User: The target is the soluble ligand binding domain-containing protein from Geoalkalibacter.

Target sequence: MNARQGVLLLIGTILTFLLLNQGRLLFSVQELPAPAPAPSSQIIVEIAAGVPRPGIYQFSDGLLWPAVISLTDLDCVRSAQQSSFPDASVANGQRLAFSCNSLNKLEVETSWMSAAHRMALGVSLHPDRMSLDDWQALPGIGPRLAERIEQDRQLNGDFERIDRLRRVKGIGAGRISQWRKFFLK

Starting minibinder: MDESSKKLLEAFKKTIISDESEPELLEELSEILMKNSEEVGPGIYRINPDVDEVIELFKKYAQ

Backbone model:
Amino acid sequence: MNARQGVLLLIGTILTFLLLNQGRLLFSVQELPAPAPAPSSQIIVEIAAGVPRPGIYQFSDGLLWPAVISLTDLDCVRSAQQSSFPDASVANGQRLAFSCNSLNKLEVETSWMSAAHRMALGVSLHPDRMSLDDWQALPGIGPRLAERIEQDRQLNGDFERIDRLRRVKGIGAGRISQWRKFFLK
Amino acid sequence: MDESSKKLLEAFKKTIISDESEPELLEELSEILMKNSEEVGPGIYRINPDVDEVIELFKKYAQ
Repeated sequence: MNARQGVLLLIGTILTFLLLNQGRLLFSVQELPAPAPAPSSQIIVEIAAGVPRPGIYQFSDGLLWPAVISLTDLDCVRSAQQSSFPDASVANGQRLAFSCNSLNKLEVETSWMSAAHRMALGVSLHPDRMSLDDWQALPGIGPRLAERIEQDRQLNGDFERIDRLRRVKGIGAGRISQWRKFFLK
Repeated sequence: MDESSKKLLEAFKKTIISDESEPELLEELSEILMKNSEEVGPGIYRINPDVDEVIELFKKYAQ
């Protein structure tokens, strides 16, 4: 005949648990570190030789051009002579070559990191961002097939996605399935 | 093509990774990338992964 006492204890335990959990969440006074950036918002770029610290850099997200420019430490940046920046954000897997021109203004040349580096860094490939050497990084692609892929792109336009490579003679669904894990989905 | 790109190219031509292993591989890859990283500004890291560690990771998940 202690059913009433048992119910009251259960209710009291539940309420106490809720109050303690609410209090711990609501009354936390700890200084939390800034949240780590989400993995999908991070980008990786290569800064080419010609600056003091060339190499591969990972950015958490957000506004990238001022941060990337600050890494160059070039004389034309320090003397406040700057070119206008591209409106587009820096893309994942880009290679950036910075220099000062003859007018002492900052110049940026953009290209893509090698496919071998992009694959090793977990940066997805794009079929329209591949050199002849990059295609040969994939299993089953030799020099002749790589040339055929690029020739097709020149004649018939960008692929946009890896599945469109099926239009190239000698490329079927089996090969595309083998490669798909390296490309943007 | 530099020496590290050639080494990776040779390894990747020989490596086949199943789709089932990809999430685990990417998690371990992230650890290798950040292992030798240096924070050079707020939210900016210079990374210098050991190419041999990357190759061995991909071999671990090879079929």

Advisor: Every structure and effect here is a computational prediction, with nothing measured in a lab.

User: What does the binder substitution Y45L do?

Advisor: Tyr45, in the second strand, pairs its backbone with target Gln58. Predicted affinity decreases with leucine. The pairing survives, but the binder shifts, bringing Leu45 against target Ala3 and Gly6 and parting binder Val54 from target Ala120. The ring may help set the binder's orientation.

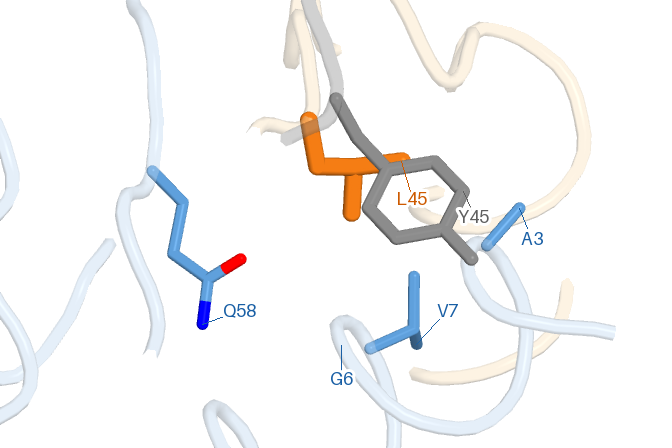
Y45L near target Ala3, Gly6, Val7 and Gln58, with the old side chain gray, the new one orange and target residues blue. In every panel, a dashed line is a polar contact in that particular model; the description keeps to bonds found in a majority of the models.

User: What about G43N?

Advisor: Gly43, in the loop before that strand, makes a backbone hydrogen bond with target Ser60. The modelled interface deteriorates. Asparagine adds hydrogen bonds to target Ser60 and Asp61, while binder Ser5 loses its bond to target His117. The local contacts don't explain the decline.

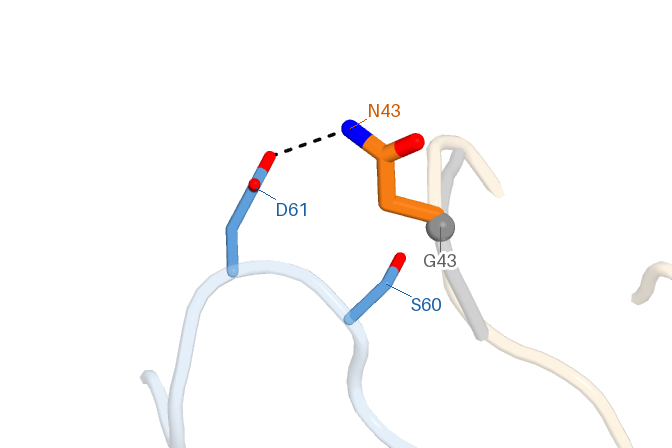
G43N beside target Ser60 and Asp61.

User: And I17L?

Advisor: Ile17, in the loop after the first helix, hydrogen-bonds through its backbone to target Lys181. Leucine is predicted to be severely damaging, and the candidate cannot be placed reliably. Moving the side chain's branch away from the backbone may alter the loop's shape.

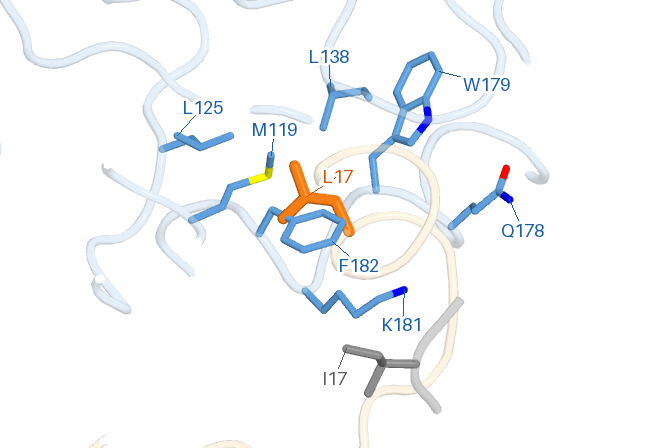
I17L overlaid on the parent's pose, near target residues including Lys181 and Phe182.

User: How does K13H fare?

Advisor: Lys13, in the first helix, only grazes target Gln136, Ala137 and Pro139. Predicted affinity decreases. The binder's placement becomes uncertain, and such light contacts offer no clear explanation.

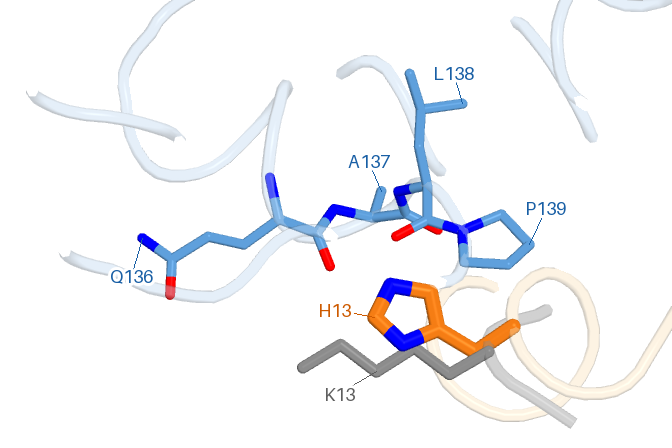
K13H overlaid on the parent's pose, beside target Gln136 through Pro139.

User: What happens with R46V?

Advisor: Arg46, in the second strand, hydrogen-bonds to the target's Pro54 backbone and to Tyr57, lying against that tyrosine near the like-charged target Arg53. The modelled interface deteriorates sharply, leaving no dependable binding arrangement. Valine lacks arginine's reach and side-chain hydrogen bonding, which probably outweighs any relief from repulsion.

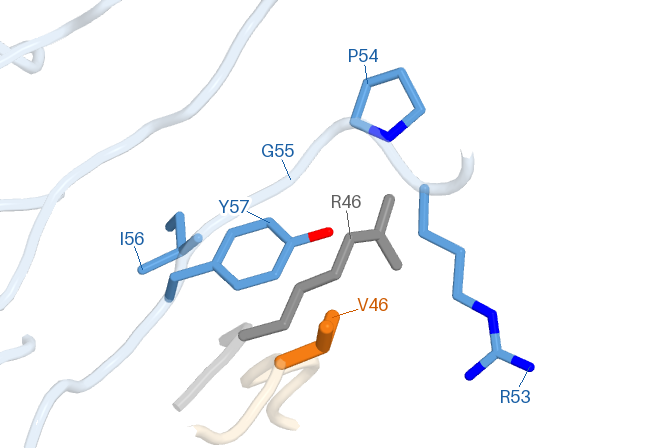
R46V with target Arg53 through Tyr57.

User: What does L9K do?

Advisor: Leu9, in the first helix, rests against target Ala137. Predicted affinity increases greatly, and this candidate becomes the parent sequence. Lysine keeps that contact, adds target Gln136 and forms a salt bridge with target Asp133. Binder Lys13 also gains hydrogen bonds to the target backbone at Gln136 and Ile141. Lysine likely suits this spot because its hydrocarbon stem preserves packing while its charged tip reaches the acid.

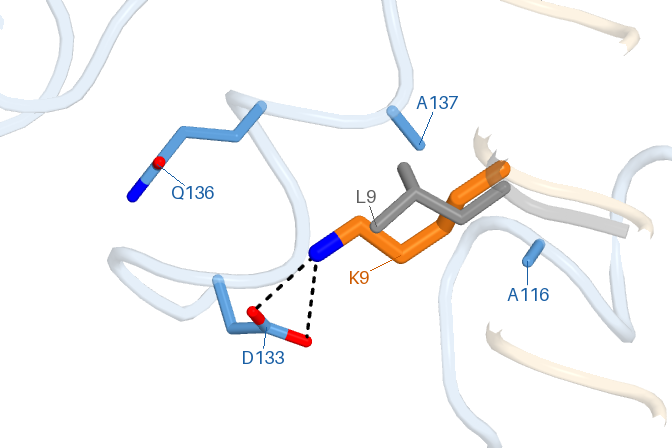
L9K among target Ala116, Asp133, Gln136 and Ala137.

User: And K14E?

Advisor: Lys14, also in the first helix, has no lasting contact with the target. The substitution is predicted to be highly damaging. Glutamate makes none either, but the binder shifts: its Leu8 leaves target Ala116 and Ala120, and its Lys9 leaves target Ala137. The charge reversal may act indirectly, by disturbing how the helix sits.

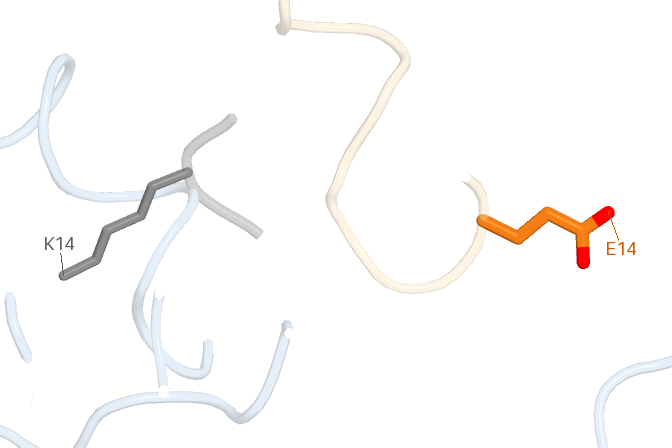
K14E with the parent overlaid on the new pose and no target residue close enough to draw.

User: How about E22Y?

Advisor: Glu22, in the second helix, forms a salt bridge with target Lys185. Tyrosine is predicted to be advantageous, so it joins Lys9 in the parent sequence. The ring lies against target Lys181 and Phe182. Binder Ser5 gains a hydrogen bond to target Ser114 and binder Ile16 meets target Pro139, though Lys13 loses its recently gained bonds. Covering a nonpolar patch is plausibly worth more here than the charge pair.

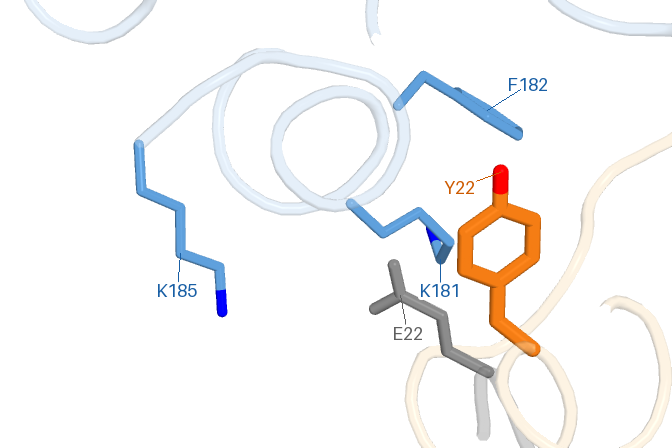
E22Y with target Lys181, Phe182 and Lys185.

User: What does I17V do on this parent?

Advisor: Ile17 still bonds through its backbone to target Lys181. Predicted affinity is essentially unchanged, so the parent sequence stays. Valine keeps the bond and touches target Lys181 and Phe182. Unlike leucine, tried on an earlier parent, it shares isoleucine's branching next to the backbone, which may preserve the loop.

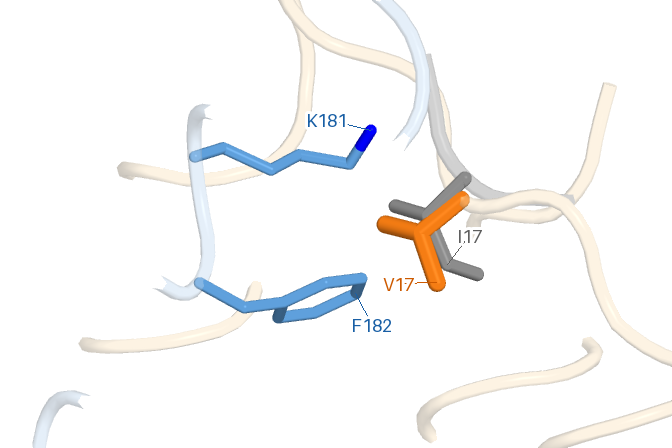
I17V beside target Lys181 and Phe182.

User: And I17W?

Advisor: This replaces the same isoleucine, bonded to target Lys181, and the modelled interface deteriorates. Tryptophan retains the bond and touches target Phe182, but neighbouring binder Ile16 loses target Pro139. Together, the variants suggest that this loop prefers a compact, beta-branched residue.

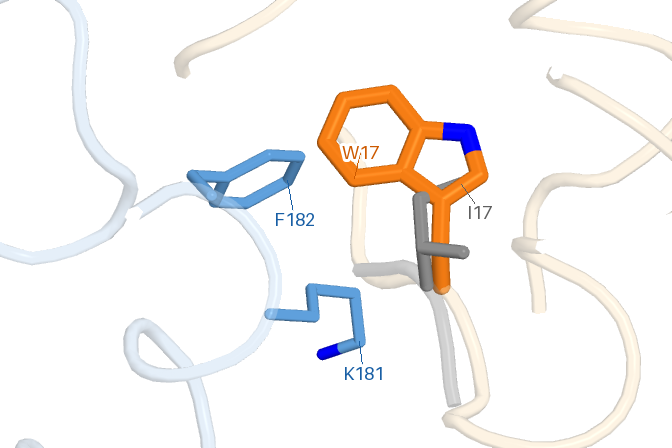
I17W beside target Lys181 and Phe182.

User: What about Y22F?

Advisor: Tyr22 leans on target Lys181 and Phe182. Phenylalanine is predicted to be tolerated, but is not carried forward. It keeps both contacts, suggesting that the ring matters more than the hydroxyl. Binder Glu38 loses its salt bridge to target Arg53 without evident cost.

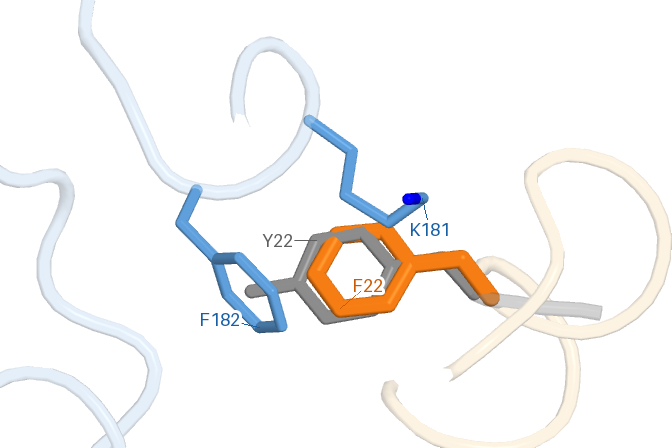
Y22F with target Lys181 and Phe182.

User: How does I47V fare?

Advisor: Ile47, in the second strand, pairs its backbone with target Ile56 and nestles against Ile56 and Gln58. The modelled interface holds steady, and the parent sequence stands. Valine keeps only the backbone bond, so the extra packing appears dispensable.

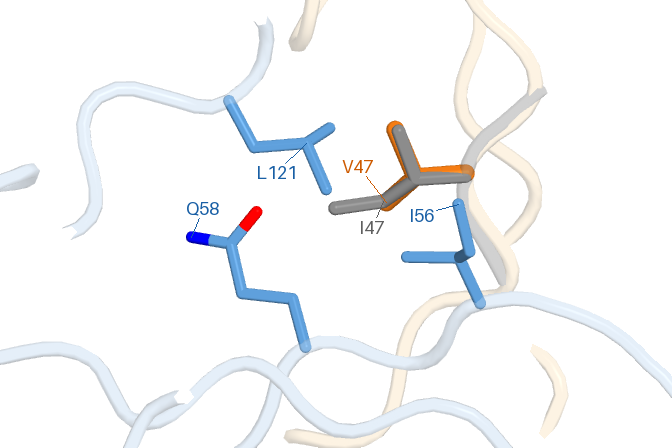
I47V near target Ile56, Gln58 and Leu121.

User: What happens with G43H?

Advisor: Gly43 bonds through its backbone to target Ser60. Predicted affinity stays about level, and glycine remains. Histidine preserves the backbone pairing while touching and hydrogen-bonding to target Asp61. Glycine therefore seems unnecessary on this parent, though neither histidine nor asparagine brings a net gain by reaching Asp61.

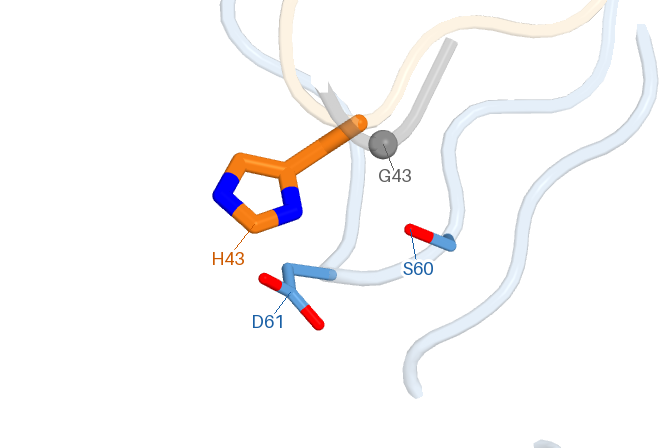
G43H beside target Ser60 and Asp61.

User: And K13F?

Advisor: In this parent, Lys13 shares a backbone hydrogen bond with target Ala137. The substitution is predicted to be tolerated, without being adopted. Phenylalanine keeps that bond, which needs no particular side chain. Why histidine fares worse is unclear, but its parent differs.

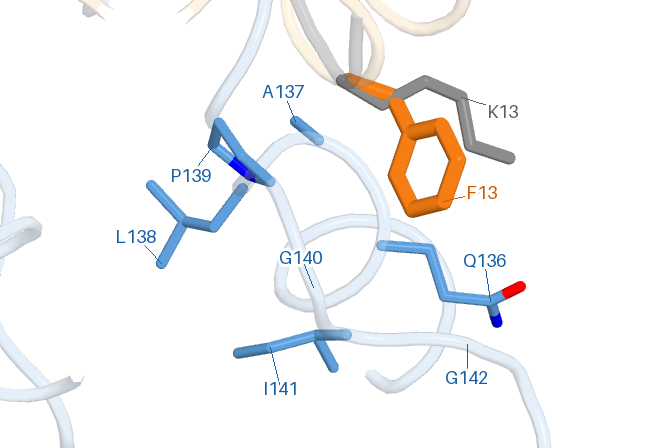
K13F alongside target Gln136 through Gly142.

User: What does I47P do?

Advisor: Ile47 has its backbone bond to target Ile56 and side-chain contacts with Ile56 and Gln58. Predicted affinity hardly moves, leaving the parent sequence in place. Proline, lacking an amide hydrogen, loses the bond but sits against target Ile56, Tyr57 and Leu121. Binder Arg46 switches its hydrogen bond from the backbone of target Pro54 to that of Arg53. The new packing may compensate for the lost pairing.

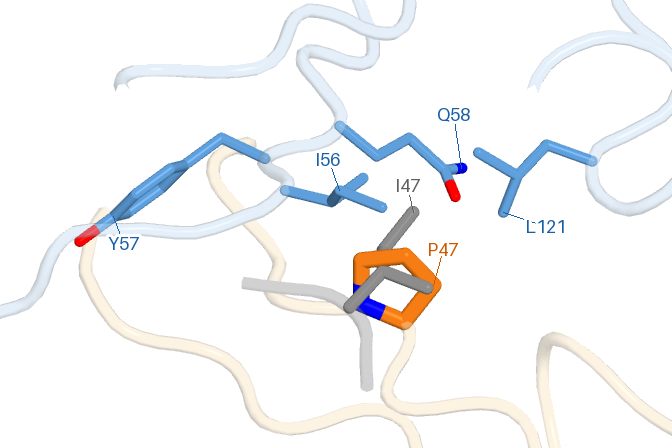
I47P among target Ile56, Tyr57, Gln58 and Leu121.

User: How about L8R?

Advisor: Leu8, in the first helix, fits against target Ala116, His117 and Ala120. Predicted affinity decreases steeply. Arginine finds no stable partner, and the binder shifts, breaking its Lys9 salt bridge to target Asp133 and its hydrogen bonds from Ser4 to target His117 and Ser5 to target Ser114. A long, charged side chain probably cannot settle on this largely nonpolar patch.

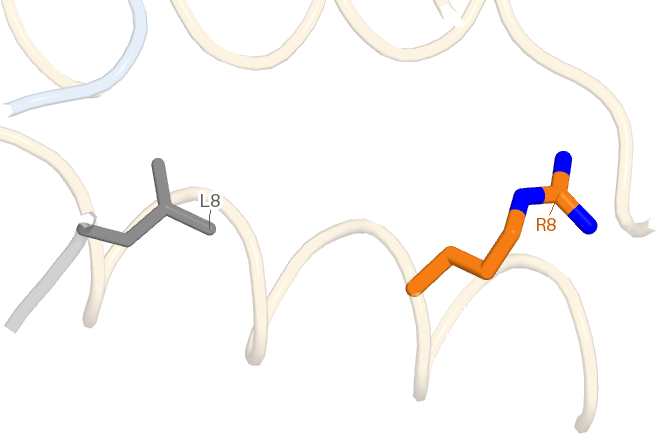
L8R with the parent overlaid on the new pose and no target residue close enough to draw.

User: And L8E?

Advisor: The same leucine, covering target Ala116, His117 and Ala120, gives way to an acid. This is predicted to be very damaging, and no trustworthy placement emerges. With both charges faring badly, the likely requirement is hydrophobic packing.

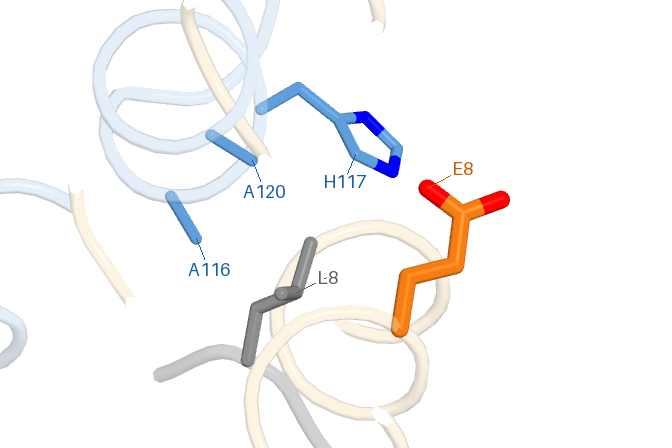
L8E overlaid on the parent's pose, near target Ala116, His117 and Ala120.

User: Which candidate is best overall?

Advisor: The one carrying L9K and E22Y, which has a confidently modelled interface and much higher predicted affinity than the start.

Final sequence: MDESSKKLKEAFKKTIISDESYPELLEELSEILMKNSEEVGPGIYRINPDVDEVIELFKKYAQ

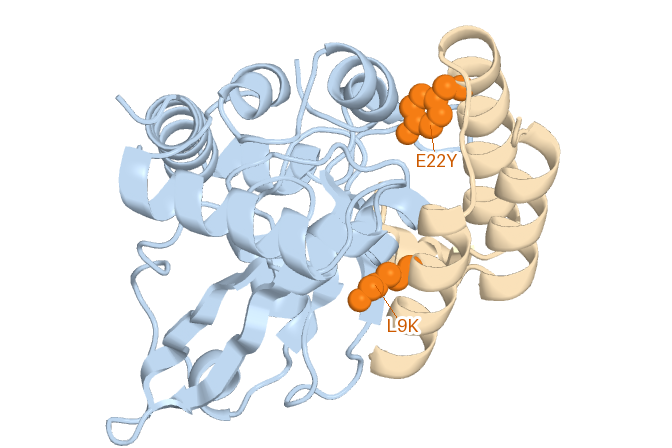
The final complex, with the target pale blue, the binder pale orange and the substituted Lys9 and Tyr22 side chains as orange spheres.

User: What does this target want from a binder?

Advisor: The predictions favor a hydrophobic face, supplied by binder Leu8 and Phe12, against the target helix around Ala116 and Ala120. They also favor lysine at binder position 9 to reach target Asp133, an aromatic ring at 22 against target Lys181 and Phe182, and isoleucine or valine at 17.

Binder residues 43 to 47 pair through their backbone with target Ser60, Gln58 and Ile56. There, tyrosine is preferred to leucine at 45 and arginine to valine at 46, while 47 accepts valine or proline.

The predictions argue against charge at binder position 8, leucine or tryptophan at 17, and glutamate at 14, even though that position makes no lasting contact. On the starting sequence, they also disfavor histidine at 13 and asparagine at 43.